# Nanobody substitutions against a DinB-like domain

A site that combines exposed loop backbone, a bulky tryptophan and charges of both signs asks a binder to supply hydrogen bonds and nonpolar packing side by side. That was the problem posed to a nanobody by this DinB-like domain-containing protein from Bacteroidota. All structures and binding outcomes here were computed, and none came from an assay.

Target sequence: MDSKQGTRDILNQILGLLEQIRDEDYQRPLELFNGSTVGQHIRHIFDFYHCLLQGHSRGTVDYARRHRDPAIETQTAAARQAFHTILNDLESLSESSTLSVVADYSPEDWDERPVVQSSVGRELMYAYDHAVHHLAMVKMGLKQAFPYVRIPETVGVAPSTLKYWKERR

Starting nanobody: QLQLVESGGGLVQAGGSMRLSCAASGSLEGYIAGWHRQAPGKQRELVAAILGDRIGYDDSVKGRFTISRDNTKNTVYLQMNSLKVEDTAVYYCARADPLDLDKEYWGQGTQVTVSS

This is the structural model for those sequences.
Amino acid sequence: MDSKQGTRDILNQILGLLEQIRDEDYQRPLELFNGSTVGQHIRHIFDFYHCLLQGHSRGTVDYARRHRDPAIETQTAAARQAFHTILNDLESLSESSTLSVVADYSPEDWDERPVVQSSVGRELMYAYDHAVHHLAMVKMGLKQAFPYVRIPETVGVAPSTLKYWKERR
Amino acid sequence: QLQLVESGGGLVQAGGSMRLSCAASGSLEGYIAGWHRQAPGKQRELVAAILGDRIGYDDSVKGRFTISRDNTKNTVYLQMNSLKVEDTAVYYCARADPLDLDKEYWGQGTQVTVSS
Repeated sequence: MDSKQGTRDILNQILGLLEQIRDEDYQRPLELFNGSTVGQHIRHIFDFYHCLLQGHSRGTVDYARRHRDPAIETQTAAARQAFHTILNDLESLSESSTLSVVADYSPEDWDERPVVQSSVGRELMYAYDHAVHHLAMVKMGLKQAFPYVRIPETVGVAPSTLKYWKERR
Repeated sequence: QLQLVESGGGLVQAGGSMRLSCAASGSLEGYIAGWHRQAPGKQRELVAAILGDRIGYDDSVKGRFTISRDNTKNTVYLQMNSLKVEDTAVYYCARADPLDLDKEYWGQGTQVTVSS
């Protein structure tokens, strides 16, 4: 499975959740999240993919320069449209294309930030792992607070998990 | 706590078929369920595993064995076709937490004997 197919799969999982959750619950602060919302976790996933797609066209990706569109974290329709845009733009990416990534070791220093070399495929893997982590949190929040949402069993689970179970014997 | 009870084992001729069942006392939904086997003098090996729509098989059984699950009955199945003498083993049902693979539960096992 290439990283573009992994991206399609996880974005379709997200879209399936967004079709079910009500806007008021999407933006509801949860105690489990220390006051953050399902919507904020979903927007964070979007922002990483958006940064990658925007930065790819310029040859440089900076995940600290996130758009943080409040509509994406408060309106499920806006979030669905945003992820559909990511899916459409994904079609034109070449995984082997090279790009530079701005490493963000300090939140206060805009001037001297290290740059590492990477590829679209490697960054798609990074964004995918980031999304899996957020979806594991979202899954726990939905199960506790909004049980009317049906959650596929593989949401928040790395695709290699069965292989690792085999290797543990 | 969670209990897993295997059934369906026994004696079968080579080329035959057999279906194993594993009934869980609690939910299998959201967990890995699988079948391991241990032949005499050999290490225990994973035969098949299932988590939602993700399924994996050991190469030695691929195409002959089919794992499936019924979440409404909390039961996992192993359909074994085209059985060979080398499939003779104790078959164990297991459930693991996909987020912490050290958290697993095991059945007591059921003997499958394939005669030539």

Numbering is sequential along each chain, not an antibody scheme, and every residue numbered above 116 here belongs to the target. Each variant was made from the template, the best design up to that point.

## The rim of the target helix

With R54G+D58N+L101D, predicted affinity fell. In the starting nanobody, Arg54 hydrogen-bonded to the target backbone at Val157 and Ala158, Asp58 paired with Lys166, and Leu101 lay against Tyr164, Trp165 and Arg168. The variant could not be placed reliably, and any of the three substitutions could have been responsible.

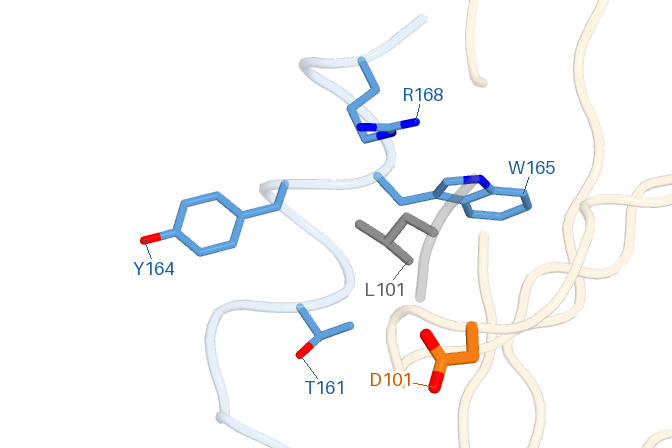
L101D overlaid on the template's pose near target Tyr164, Trp165 and Arg168, with the old side chain gray, the new one orange and target residues blue. Only one of the repeated predictions is pictured each time, with dashes for its possible hydrogen bonds; some don't hold up in repeat predictions, and the text doesn't count them.

Y31I+E104L also lowered predicted affinity. Binder Tyr31 had only grazed Glu153, whereas Glu104 had hydrogen-bonded to Trp165. Leucine's side chain cannot accept a hydrogen bond from an indole, a possible cause, though no dependable complex emerged.

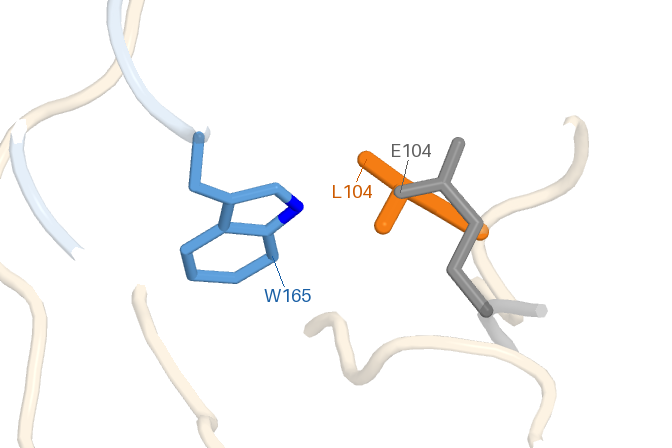
E104L beside target Trp165, overlaid on the template's pose.

Predicted affinity fell for E29R+L101Y+E104W. Binder Glu29 had sat near the like-charged Glu153, but any relief from reversing that charge was apparently outweighed. The binding geometry was uncertain; the new aromatic rings may have crowded the helix around Trp165, and the Glu104 carboxylate was gone.

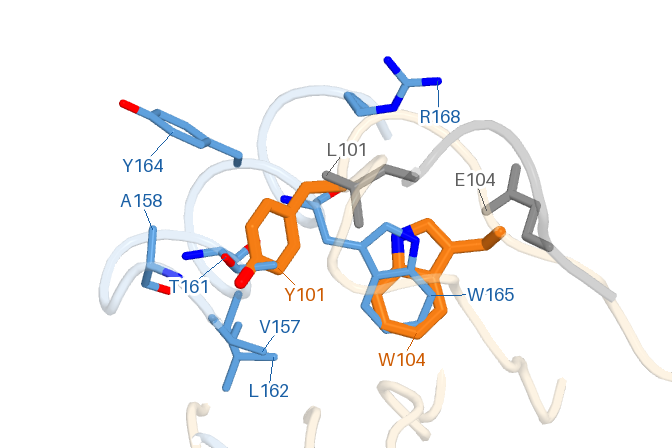
L101Y+E104W in the template's pose, near target Tyr164, Trp165 and Arg168.

## The target loop

L51N+R54I brought a fall in predicted affinity. Binder Leu51 had covered Val157 while Arg54 bonded to the nearby backbone. No convincing pose was found, plausibly because a nonpolar contact became polar and a hydrogen-bond donor became hydrocarbon.

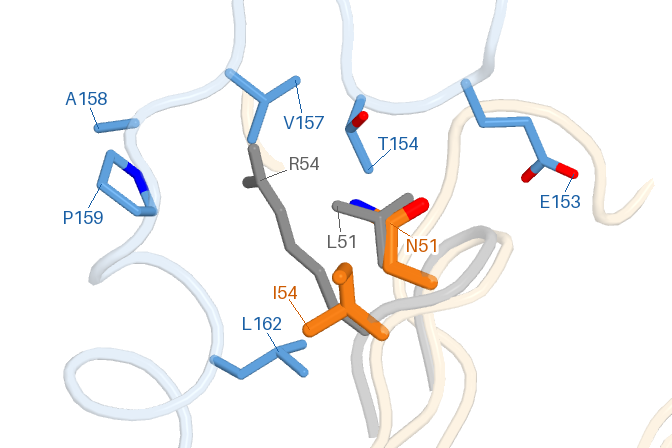
L51N+R54I in the template's pose, near target Thr154, Val157 and Ala158.

With A33S+L99Y+D102G, predicted affinity rose. Binder Leu99 had scarcely reached Gly156, but Tyr99 rested against Gly156 and Val157 and hydrogen-bonded to the backbone of Val155 and Gly156. Glycine leaves its backbone accessible, which suits a flat ring with a polar tip. Ser33 touched Trp165 as lightly as alanine had, and Gly102 gave up a salt bridge to Arg168. Tyr99 was thus the likeliest contributor, although it was not tested alone. This variant replaced the start as the template.

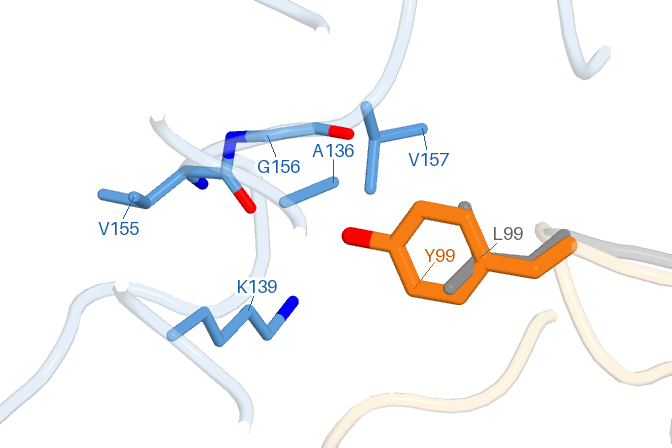
L99Y beside target Val155, Gly156 and Val157.

## Where the loop meets the helix

Y31N+A49M+L51R sent predicted affinity down sharply. Binder Ala49 had fitted against Trp165 and Leu51 against Thr154 and Val157, while Tyr31 was peripheral. The variant had no reliable placement. Methionine may have overfilled the space by the indole, and arginine put a charge at a largely nonpolar contact.

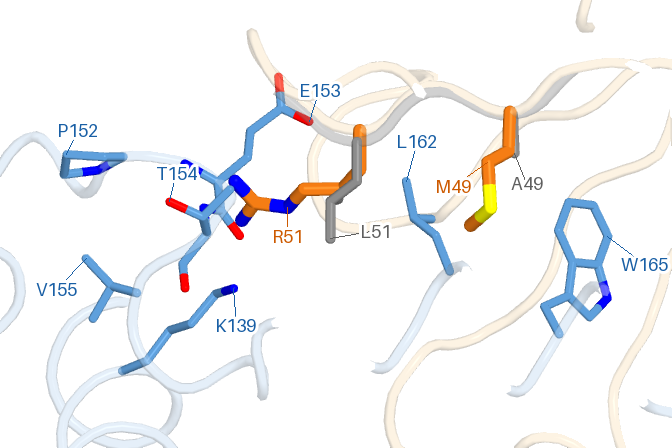
A49M+L51R overlaid on the template's pose, near target Glu153, Thr154 and Trp165.

A large fall in predicted affinity followed Y99D+G102D+K103R. Binder Lys103 had made no steady contact, and Asp102 restored a starting residue, so suspicion fell on Asp99, which was probably too short and polar to replace the ring on Gly156 and Val157. The model was too uncertain to confirm this.

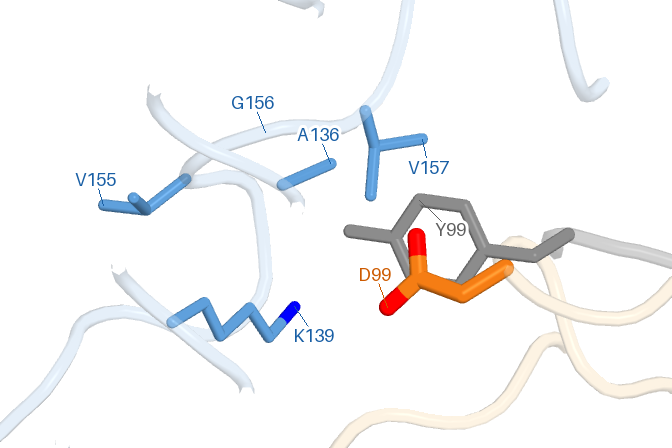
Y99D in the template's pose, near target Val155, Gly156 and Val157.

For R54L+P98T+E104Q, predicted affinity fell steeply. The substitutions removed the side chain bonded to the loop backbone, the proline against Val157, and the charge of Glu104, which in this template paired with Arg168 as well as bonding to Trp165. Without a trustworthy pose, their effects could not be separated.

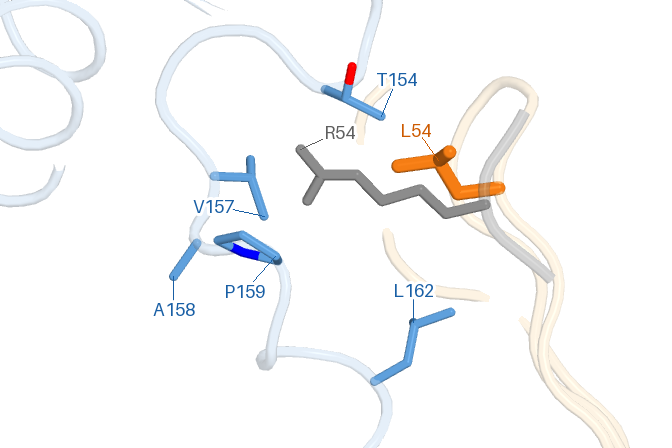
R54L in the template's pose, near target Thr154, Val157 and Ala158.

L28R+A49V cut predicted affinity heavily. Binder Leu28 had only brushed Glu153, while Ala49 lay directly against Trp165. No clear complex was predicted. As with methionine, valine may have been too bulky there, although an effect of Arg28 on CDR1 could not be excluded.

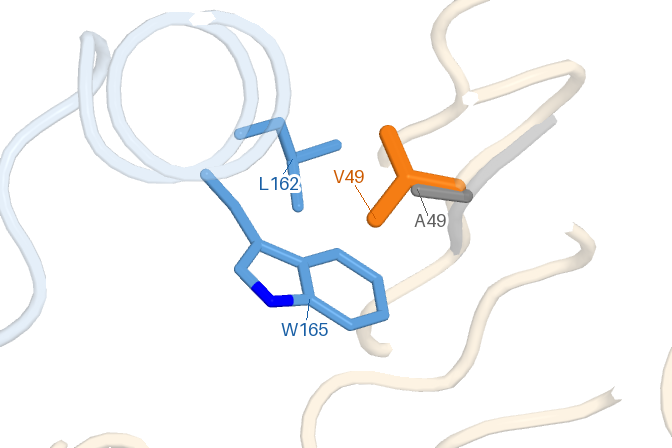
A49V overlaid on the template's pose, beside target Leu162 and Trp165.

Predicted affinity dropped a long way with R54Y+I55T. Binder Ile55 had made only slight contact with Leu162, so the loss of Arg54 seemed the likelier cause. The variant's position was unresolved, but a tyrosine hydroxyl cannot reproduce the several donors that arginine offers to backbone carbonyls.

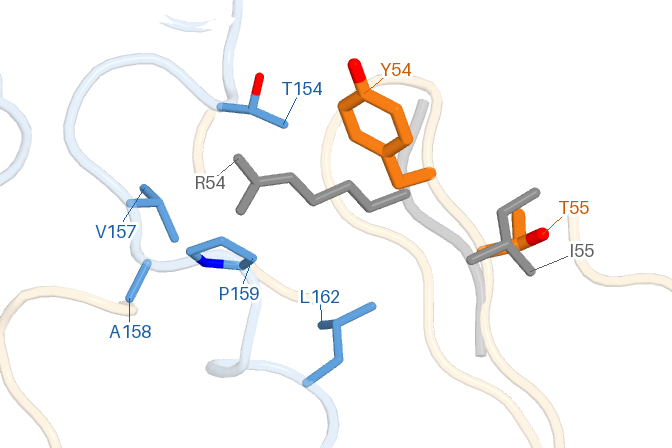
R54Y+I55T in the template's pose, near target Val157, Ala158 and Leu162.

## The exposed loop backbone

G52A+Y99L+G102R lowered predicted affinity. Binder Leu99 barely reached Gly156 and Val157, losing the tyrosine's packing and hydrogen bonds. Ala52 rested against Glu153 without the backbone hydrogen bond that Gly52 had made, and Asn71 lost its bond to the same glutamate. Arg102, like glycine, only skimmed Arg168. The losses along the loop probably explained the fall.

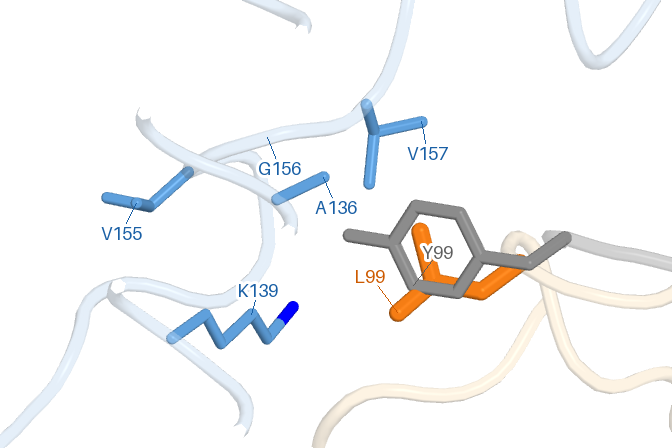
Y99L beside target Val155, Gly156 and Val157.

With A94I+Y99L+E104Y, the fall in predicted affinity was large. Binder Ala94 and Glu104 had both contacted Trp165, and the variant gave no credible pose. Since Leu99 had been compatible with a defined complex before, the bulkier residues around the indole probably added to the damage.

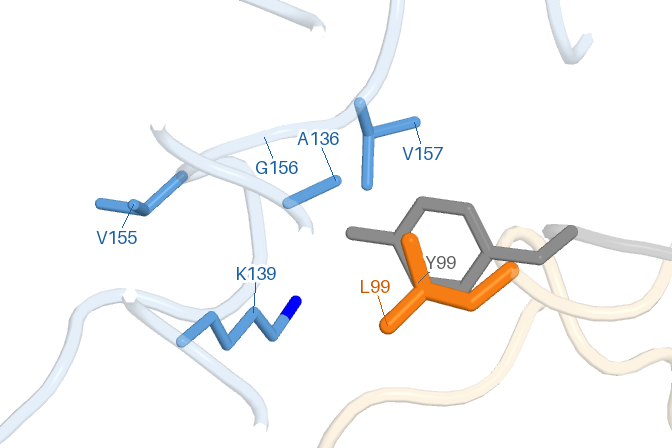
Y99L overlaid on the template's pose, near target Gly156 and Val157.

G52A+R54Y+Y99L made predicted affinity fall sharply. All three original residues had hydrogen-bonded to the target loop. The earlier variant with Ala52 and Leu99 had kept a defined pose and this one did not, which again pointed to Arg54, though the two also differed at position 102.

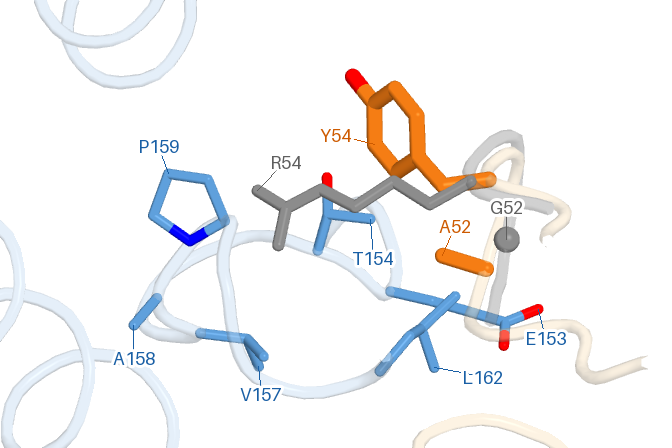
G52A+R54Y in the template's pose, near target Glu153, Val157 and Ala158.

## The helix face and its neighbours

Predicted affinity rose greatly with G56L+G102E. Binder Gly56 had hardly touched Leu162, whereas Leu56 packed against both Leu162 and Lys166. Leucine suits another leucine and the hydrocarbon stem of a lysine, so the added packing was a likely source of the gain. Glu102 only grazed Arg168, but neighbouring Leu101 gained a backbone hydrogen bond to that arginine, so either substitution could have contributed. Both were carried into the new template.

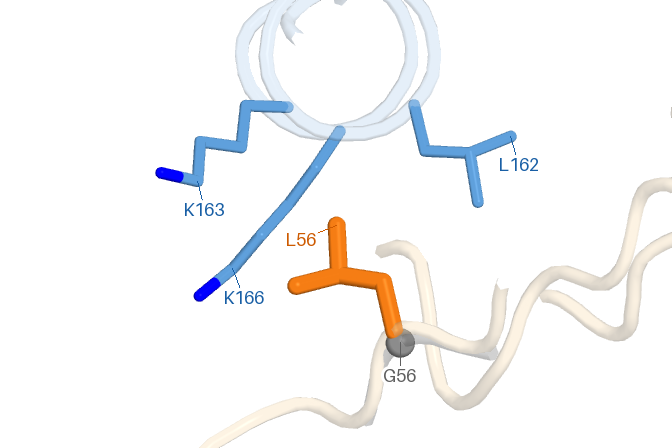
G56L beside target Leu162, Lys163 and Lys166.

G30K+I32V+Y99F produced a steep fall in predicted affinity. In the template, the Gly30 backbone bonded to Glu153, and Ile32 lay against Leu162 and Trp165. Tyr99 now also reached Ala136 and Lys139, hydrogen-bonding to Lys139 and the Gly156 backbone. The variant could not be positioned with confidence; the missing hydroxyl, the shorter valine or the loss of glycine's flexibility could each have mattered.

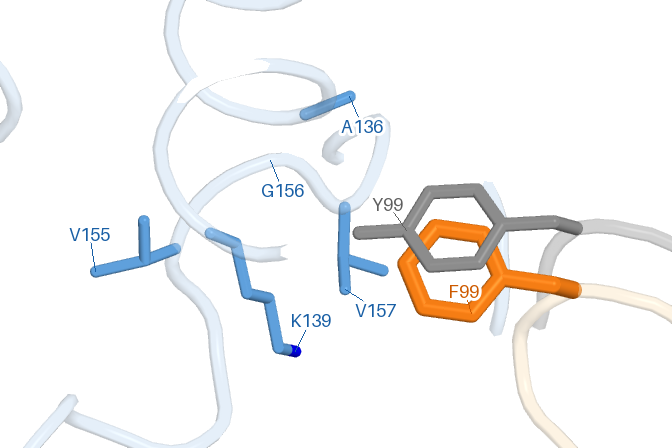
Y99F near target Ala136, Lys139, Gly156 and Val157.

With G34V+P98Y, predicted affinity fell far below the template's. Binder Gly34 had lain just within reach of Trp165, and Pro98 against Val157. No reliable complex was obtained. Both replacements added bulk, and losing proline may also have loosened CDR3 beside Tyr99.

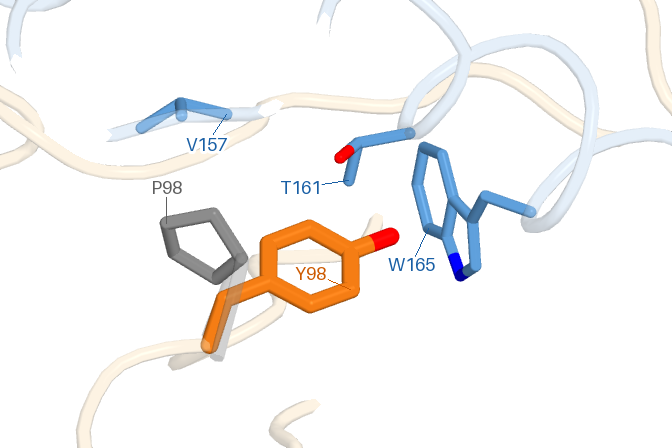
P98Y in the template's pose, near target Val157, Thr161 and Trp165.

## The whole interface

The best design carried A33S+G56L+L99Y+D102E relative to the start. Its predicted affinity was far higher, and its interface was modelled with moderate confidence.

Final nanobody: QLQLVESGGGLVQAGGSMRLSCAASGSLEGYISGWHRQAPGKQRELVAAILGDRILYDDSVKGRFTISRDNTKNTVYLQMNSLKVEDTAVYYCARADPYDLEKEYWGQGTQVTVSS

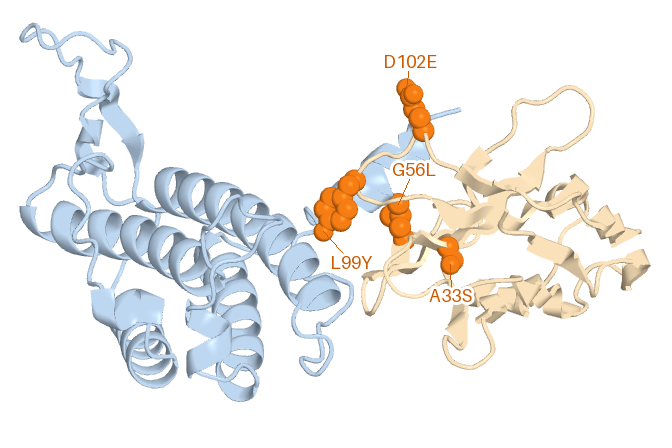
The final complex, with the target pale blue, the binder pale orange and the side chains that differ from the start as orange spheres.

Along the target loop, the predictions favored side chains that hydrogen-bond to backbone, namely binder Arg54 and Tyr99, with Leu51 and Pro98 covering Val157. Target Glu153 was held by the Gly30 backbone, Arg69 and Asn71. On the helix, they favored a close nonpolar fit around Trp165, built from small alanines at 49, 94 and 96 together with Ile32, His36, Leu46 and Leu101, and extended by Leu56 over Leu162 and Lys166. At the edges, acidic Asp58 and Glu104 paired with Lys166 and Arg168, whereas a salt bridge from position 102 appeared dispensable.

Because substitutions always came in groups, these preferences were inferences. On that footing, the predictions argued against replacing Arg54, Tyr99 or Glu104, making Leu51 polar, or enlarging the small residues that faced target Trp165.